# A nanobody at the surface of HesB

The target is the Fe-S cluster assembly protein HesB from Microbacteriaceae.

Target sequence: MLTISENAATIIKGLVNQIELENDAGLRIGTKPDDAKGLGLAIAPAPNEGDQVVERDGSRVFLDPAAAPELTDKELDALIDGDTFRFSLRTRS

Starting nanobody, numbered sequentially along the chain: EVQLVESGGGLVQAGGSLRLSCAASGSISSSYSVGWYRQAPGKQRVVVASIGSGGGTDYSNSVKGRFTISRDNAKNTVYLQMNSLKPEDTAVYYCWLLGRNGRLYWGQGTQVTVSS

Backbone model:
């Protein structure tokens, strides 16, 4: 199961709260429409039918069904540099 | 730094359609995500539609089937086609962009008013 780092959880909550306050939105990790090997990120208003939902500290991450198997050994992290950051996926093991 | 300018709002009768545009000063193809949120009078902000870095689209349940988000990367423009509009869709609509630098940008908003 994908895990969410403390930094990523904090960042996701902050982003979502800037544009939605009703707590349904989160970060979606999905496959690209024409490339099932490629992954993309989006702020999504709600999980789609069949998505897995992973929560940490009030942050929500939605995994589309095609992406979820590729993420079982991964952690979603945010690399913070001052007032900026980047999302990354890291292998946990 | 990215600037976003929304346009295309206005007054429309229920059942009608509007197309919102959002012009970006930077490349939208290099963003994590772009989308639209709205805020109605006395209501909280809610995300209505988004496009992710992989090109997939997501919609809130309240607009699914009626609204369509799209983008034109060559023009650095995001669109929201709004069909079958309802009075409940009355709000200020803001386009937003989450850059790969981690910054979230949004514009000044465009008013959409749907009369019965």
């Amino acid at each position: 199961m994908l895990t969410i780092s403390e930094n990523a959880a904090t960042i996701i909550k902050g982003l979502v709260n800037q544009i939605e306050l009703e707590n349904d939105a989160g970060l979606r990790i999905g496959t690209k429409p024409d490339d099932a090997k490629g992954l993309g990120l989006a702020i999504a208003p709600a999980p789609n039918e069949g998505d897995q939902v992973v929560e940490r500290d009030g942050s929500r991450v939605f995994l589309d069904p095609a992406a979820a198997p590729e993420l079982t050994d991964k952690e979603l992290d945010a690399l913070i540099d001052g007032d900026t950051f980047r999302f990354s996926l890291r292998t946990r093991s | 730094e990215v600037q976003l300018v929304e346009s295309g709002g206005g007054l429309v009768q229920a059942g009608g359609s509007l197309r919102l545009s959002c012009a970006a000063s930077g490349s939208i193809s290099s963003s994590y995500s772009v989308g639209w949120y709205r805020q109605a009078p006395g209501k909280q902000r809610v995300v209505v539609a988004s496009i992710g870095s992989g090109g997939g689209t997501d919609y809130s349940n309240s607009v699914k089937g009626r609204f369509t988000i799209s983008r034109d990367n060559a023009k650095n423009t995001v669109y929201l086609q709004m069909n079958s509009l309802k009075p409940e869709d009355t709000a200020v609509y803001y386009c937003w962009l989450l850059g790969r630098n981690g910054r979230l940008y949004w514009g000044q908003g465009t008013q959409v008013t749907v009369s019965s």

Every structure and every effect on binding described here came from computation, not experiment.

## Contacts across the three binding loops

Trial 1 made two mutations in the binder's CDR2, S53→A and D58→E. S53 had hydrogen-bonded to the backbone of target L41, while D58 had formed a salt bridge with target R28, lain against A44 and hydrogen-bonded to N48. The pair produced weaker predicted binding than the template (the best design so far, here the starting one). The variant could not be placed reliably on the target. Either the lost hydroxyl or the longer acid may have been responsible.

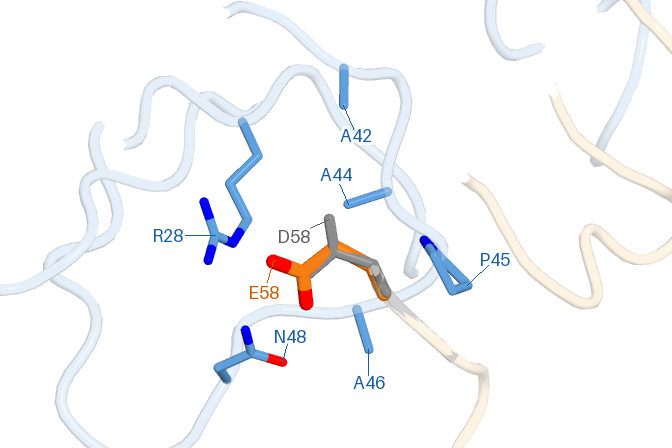
D58→E, with the variant laid onto the earlier pose, showing the old side chain in gray, the new one in orange and target R28, A44 and N48 in blue. In every panel, a dashed line is a polar contact in that particular model; some don't hold up in repeat predictions, and the text doesn't count them.

Trial 2 tried G52→D, at a binder glycine that only grazed target L41 and A42. With aspartate in the sequence, predicted affinity was about the same, and the template was retained. D52 met target G40, while the binder's framework gained some contacts and lost others around target Q18 to L21. These changes may have canceled out.

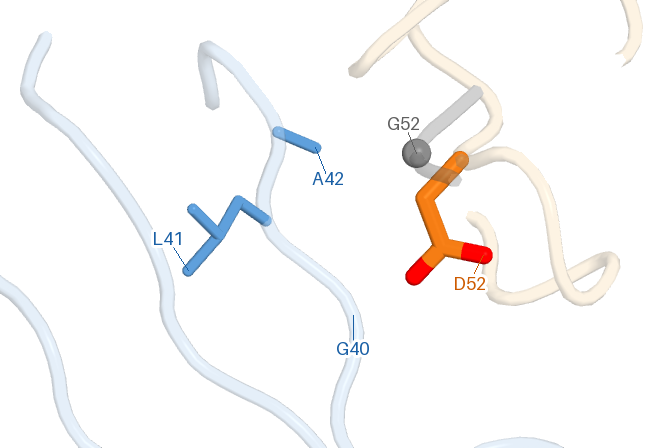
G52→D beside target G40, L41 and A42.

Trial 3 put Y32→T into CDR1. The tyrosine had rested against target L41 and F87 and hydrogen-bonded to the F87 backbone. Modeling suggested poorer binding and gave no dependable pose. Threonine keeps a hydroxyl, but was probably too short to reach the same hydrophobic patch.

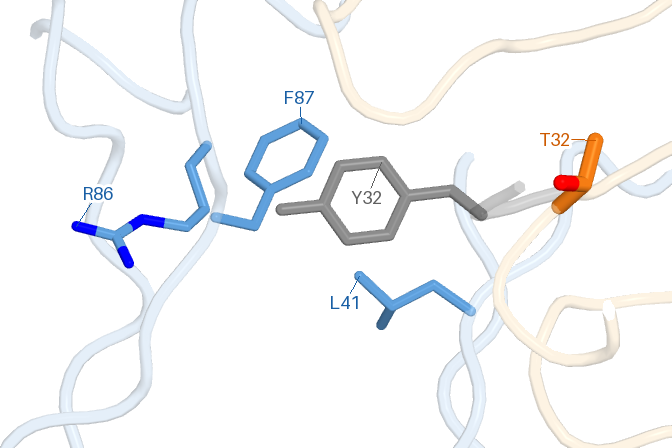
Y32→T near target L41, R86 and F87.

Trial 4 combined W96→G and L104→A in CDR3. W96 had covered target I19 and I43, and L104 had leaned on the target helix at L15, Q18 and I19. The calculation suggested that the pair loosened binding relative to the template. No trustworthy complex emerged. Stripping away so much nonpolar surface plausibly left the helix without a partner, though neither mutation was tested alone.

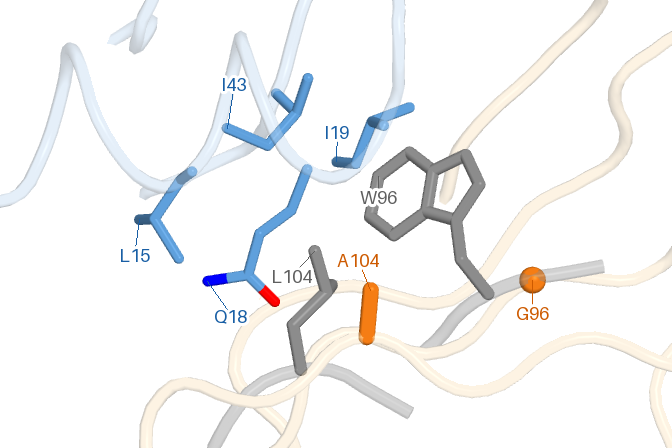
W96→G and L104→A with target L15, Q18, I19 and I43.

Trial 5 introduced S53→K, replacing the serine whose backbone and side chain both hydrogen-bonded to the main chain of target L41. The model suggested that this left affinity lower than before, and the pose was uncertain. Lysine, like alanine in trial 1, lacks the short hydroxyl arm that probably helped hold CDR2 against this strand.

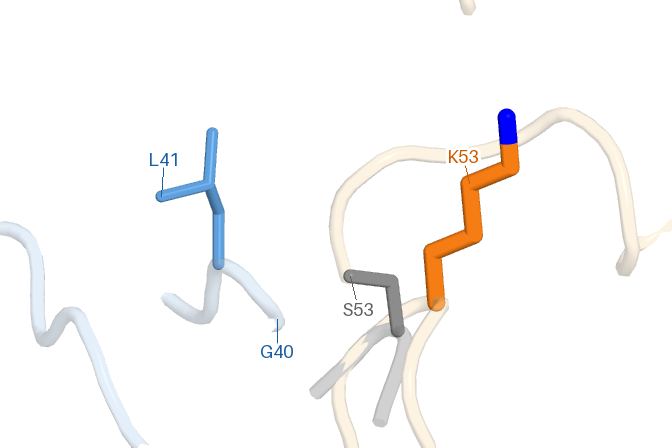
S53→K next to target G40 and L41.

Trial 6 paired Y32→W with S50→L. Y32 had contacted target L41 and F87, and S50 had hydrogen-bonded to the backbone of target I43. The predicted effect on affinity was detrimental, so the starting design remained the template. The variant had no well-defined placement. Tryptophan may have fitted poorly where tyrosine sat, or leucine may have left a target backbone group without its partner.

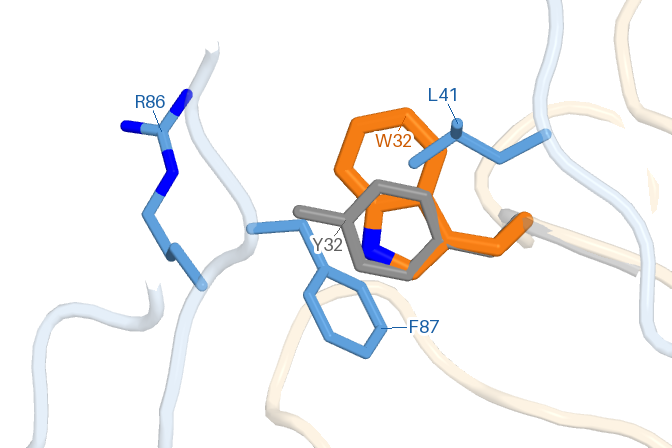
Y32→W, with the variant laid onto the earlier pose, near target L41, R86 and F87.

## CDR2 and the target's strands

Trial 7 made G54→Y, at a binder glycine that only brushed target K32, P33 and G40. What it produced was far tighter predicted binding, and this variant became the template. Y54 lay across target G30, T31, K32, G40, L41 and A42 and hydrogen-bonded to R28. Glycines and alanines leave a strand's surface low and open, which probably let the flat ring settle close while its hydroxyl found a polar partner.

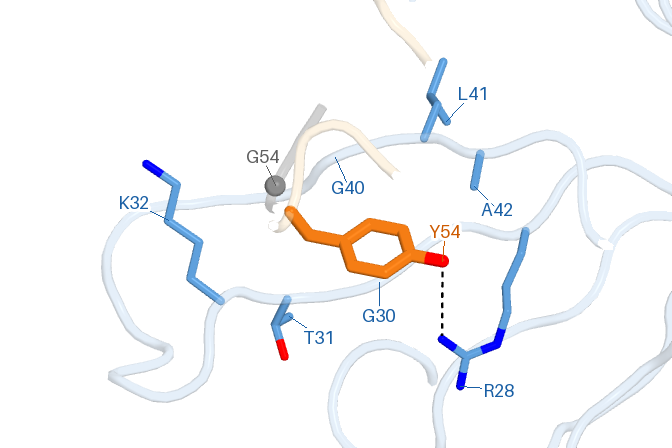
G54→Y with target R28, G30, T31, K32, G40, L41 and A42.

Trial 8 combined T57→S and D58→S. T57 had made no consistent contact with the target, whereas D58 had engaged target R28, A44 and N48. With both serines in place, predicted affinity was higher, and both were carried into the template. The backbone of S57 now hydrogen-bonded to target N48, and S58 kept the A44 and N48 contacts without the salt bridge. That charge pair was evidently dispensable here. Smaller side chains may have let the loop approach N48, but the credit belonged to the two together.

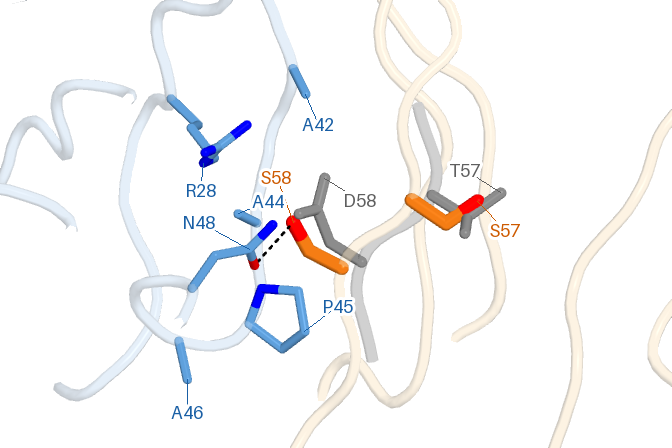
T57→S and D58→S near target R28, A44 and N48.

Trial 9 joined Y59→F to N101→S in CDR3. Y59 had only skimmed target P45 and A46, and N101 by now made just glancing contact with target T84 and F85. The calculation suggested much poorer binding. F59 stayed peripheral, S101 touched T84 and formed a main-chain hydrogen bond with F85, and binder S60 lost its contact with target P45. Such modest shifts did not explain the size of the drop.

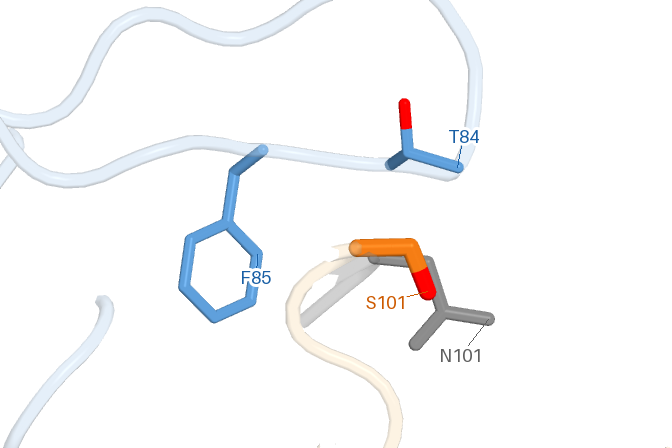
N101→S beside target T84 and F85.

Trial 10 tried G52→Y, where the glycine still hardly met target L41 and A42. The modeled complex suggested that this greatly loosened binding compared with the template. Y52 reached target R28 and A42, but binder S53 lost its main-chain hydrogen bond to L41, and binder R45 withdrew from target Q18 and I19. The ring probably wedged the partners apart at a spot already served by Y54.

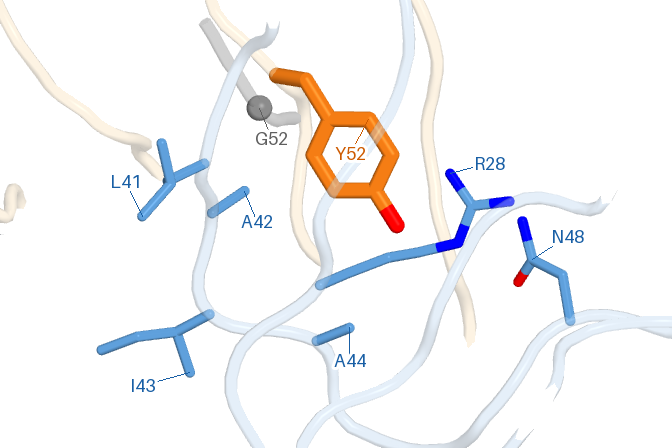
G52→Y among target R28, L41, A42 and I43.

Trial 11 placed G52→R at the same lightly contacting position over target L41 and A42. The model left affinity far lower than before and offered no reliable pose. Arginine may have been too bulky for the gap, and its positive charge would have sat near target R28.

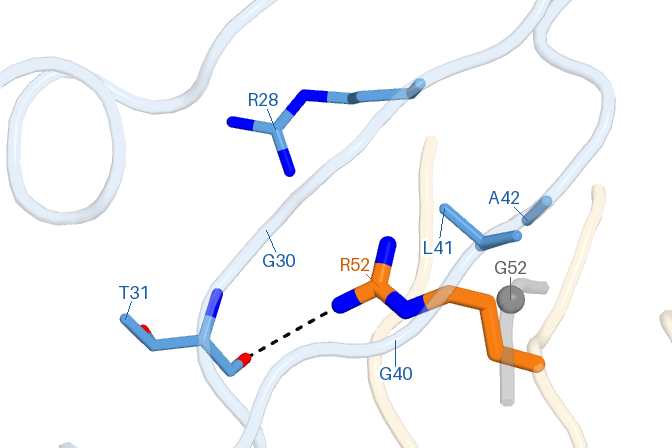
G52→R near target R28, G40, L41 and A42.

Trial 12 made S58→R, replacing the serine that touched target A44 and hydrogen-bonded to N48. The expected effect on affinity was strongly detrimental, and the complex could not be modeled with confidence. Aspartate at this position had paired with target R28, so arginine plausibly met repulsion there, besides needing much more room.

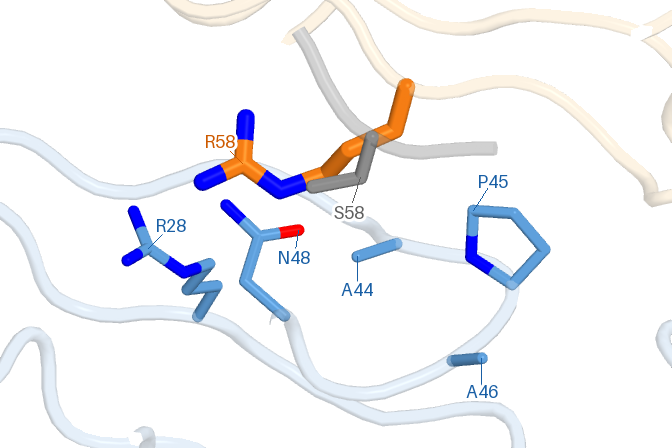
S58→R near target R28, A44 and N48.

Trial 13 combined G52→M and N101→V. Both old residues had been marginal, G52 beside target L41 and A42 and N101 beside target T84 and F85. Together the mutations produced weaker predicted binding, and the trial 8 design remained the template. V101 stayed marginal, while M52 spread over target R28, I29, G30, G40, L41 and A42, and binder R45 lost contacts with the helix. Methionine may have competed for surface that Y54 already covered, although valine's share was unknown.

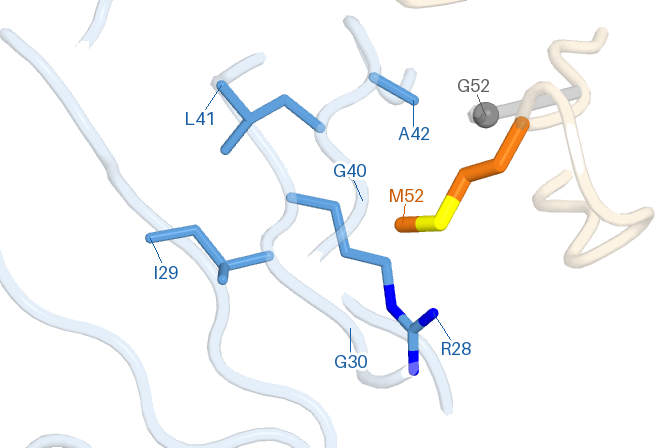
G52→M with target R28, I29, G30, G40, L41 and A42.

## CDR3, the target's helix and the flanking contacts

Trial 14 introduced L98→I, where the binder's leucine had nestled against target L15 and I43. Once isoleucine was in the sequence, predicted affinity was much lower, with no dependable pose. The two residues are equal in size, but isoleucine branches nearer the backbone, so this site probably demanded a particular shape as well as hydrophobicity.

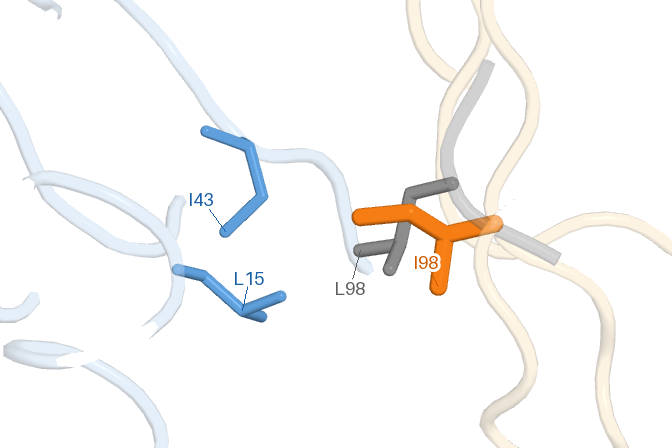
L98→I with target L15 and I43.

Trial 15 tried Y59→G in CDR2, removing a ring that made only slight contact with target P45 and A46. Modeling suggested far poorer binding. G59 remained at the edge, but binder S53 lost its main-chain bond to target L41, and binder R45 lost contact with target Q18 and L21. These distant effects hinted that tyrosine supported the binder's own structure, which might also account for trial 9.

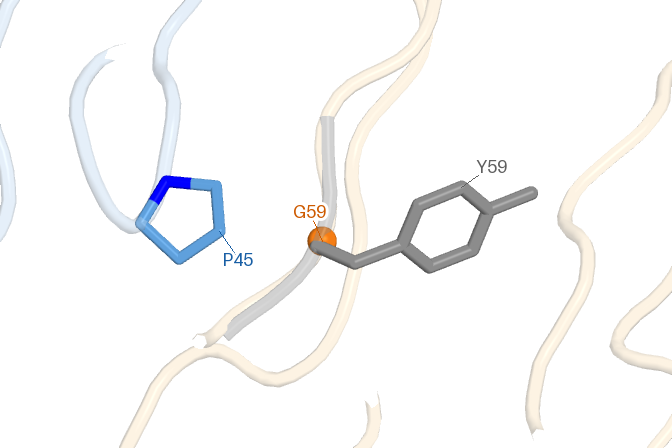
Y59→G beside target P45.

Trial 16 made G102→I, at a CDR3 glycine that lightly brushed target L15 and F85. The modeled complex suggested that this tightened binding, and the variant became the template. I102 settled against target L15, D83 and F85, and its backbone hydrogen-bonded to Q18 and to the D83 main chain. Filling this largely nonpolar gap apparently outweighed the loss of binder Y32's contacts with target F87 and of binder R45's hydrogen bond to target N17.

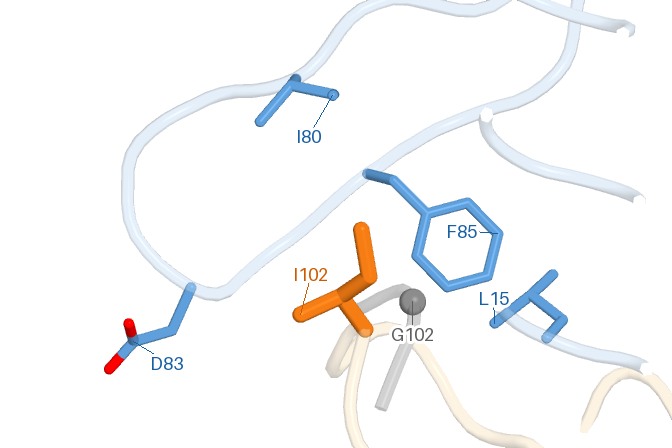
G102→I with target L15, I80, D83 and F85.

Trial 17 paired S33→T in CDR1 with N101→Y. S33 had touched target A42 and hydrogen-bonded to the I43 backbone, while N101 had only grazed target D83, T84 and F85. The model suggested that these left affinity much lower than before, and it could not position the variant reliably. Threonine's extra methyl may have crowded the strand, or tyrosine may have disturbed CDR3.

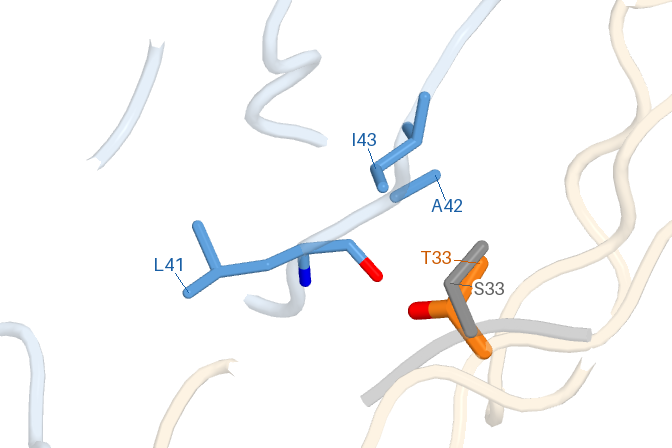
S33→T, with the variant laid onto the earlier pose, beside target L41, A42 and I43.

Trial 18 combined N101→L and L104→M. N101 had sat at the fringe of target D83 to F85, whereas L104 had contacted target L15, I19 and I43 and bonded to Q18 through its backbone. The predicted effect on affinity was severely detrimental. L101 gained contact with T84 and a main-chain bond to F85, but M104 kept only L15 and I19. Binder Y54 also stopped lying against target R28, and binder W106 left I19. Flexible methionine may have fitted less snugly, though every variant that replaced N101 had also fared worse, always alongside another mutation.

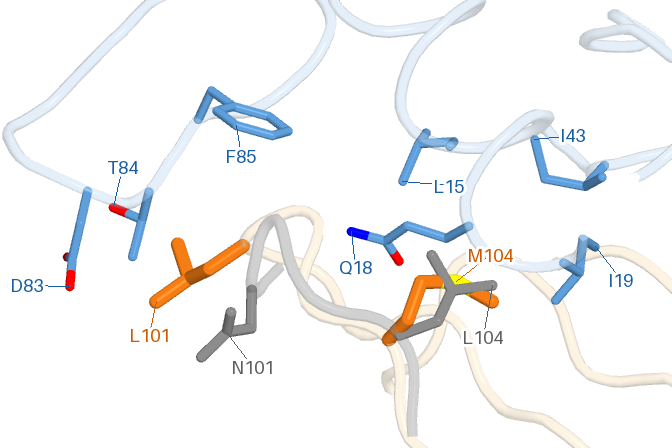
N101→L and L104→M with target L15, Q18, I19, I43, T84 and F85.

Trial 19 brought together S50→V and G52→S. S50 had hydrogen-bonded to the backbone of target I43, and G52 had made minimal contact with target L41 and A42. They produced far weaker predicted binding and no credible pose, so the template stood. Valine, like leucine in trial 6, could not replace the serine's hydrogen bond, but serine at 52 may also have contributed.

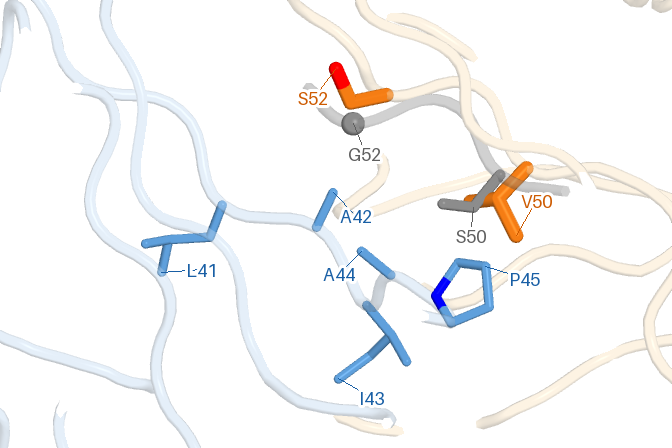
S50→V and G52→S along target L41 to P45.

## The assembled interface

The best design overall came from trial 16 and carried G54→Y, T57→S, D58→S and G102→I. It was predicted to bind far better than the starting nanobody, with a confidently modeled interface.

Final sequence: EVQLVESGGGLVQAGGSLRLSCAASGSISSSYSVGWYRQAPGKQRVVVASIGSYGGSSYSNSVKGRFTISRDNAKNTVYLQMNSLKPEDTAVYYCWLLGRNIRLYWGQGTQVTVSS

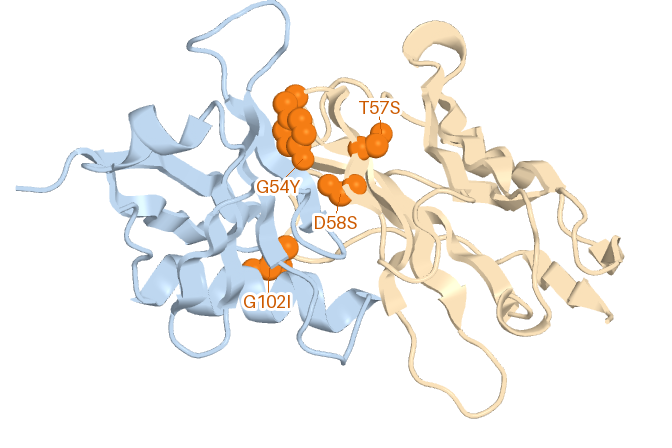
The whole final complex, with the target in pale blue, the binder in pale orange and the side chains that differ from the start as orange spheres.

Along the target's G40–A44 strand, the predictions favored small hydroxyl-bearing residues that could reach the backbone, namely binder S33, S50 and S53, though only S53 was mutated alone. They favored tyrosine at binder position 54, covering the open surface around target G30, G40 and A42 and bonding to R28, and serines at 57 and 58 beside target N48.

Around target L15, I19, I43 and F85, they favored closely fitting hydrophobic side chains: W96, L98, I102 and L104 in the binder. Binder Y32 covered target L41 and F85, while framework residues Y37, R45, V47 and W106 surrounded target I19.

The predictions argued against bulk at binder position 52 once Y54 was present, long positive side chains at 53 or 58, a short side chain at 32, isoleucine at 98 and removal of the ring at 59. They gave no support to replacing N101. Slight contact alone was a poor guide to where a mutation would help: adding a side chain improved predicted binding at 54 and 102, where there appeared to be room, but not at 52.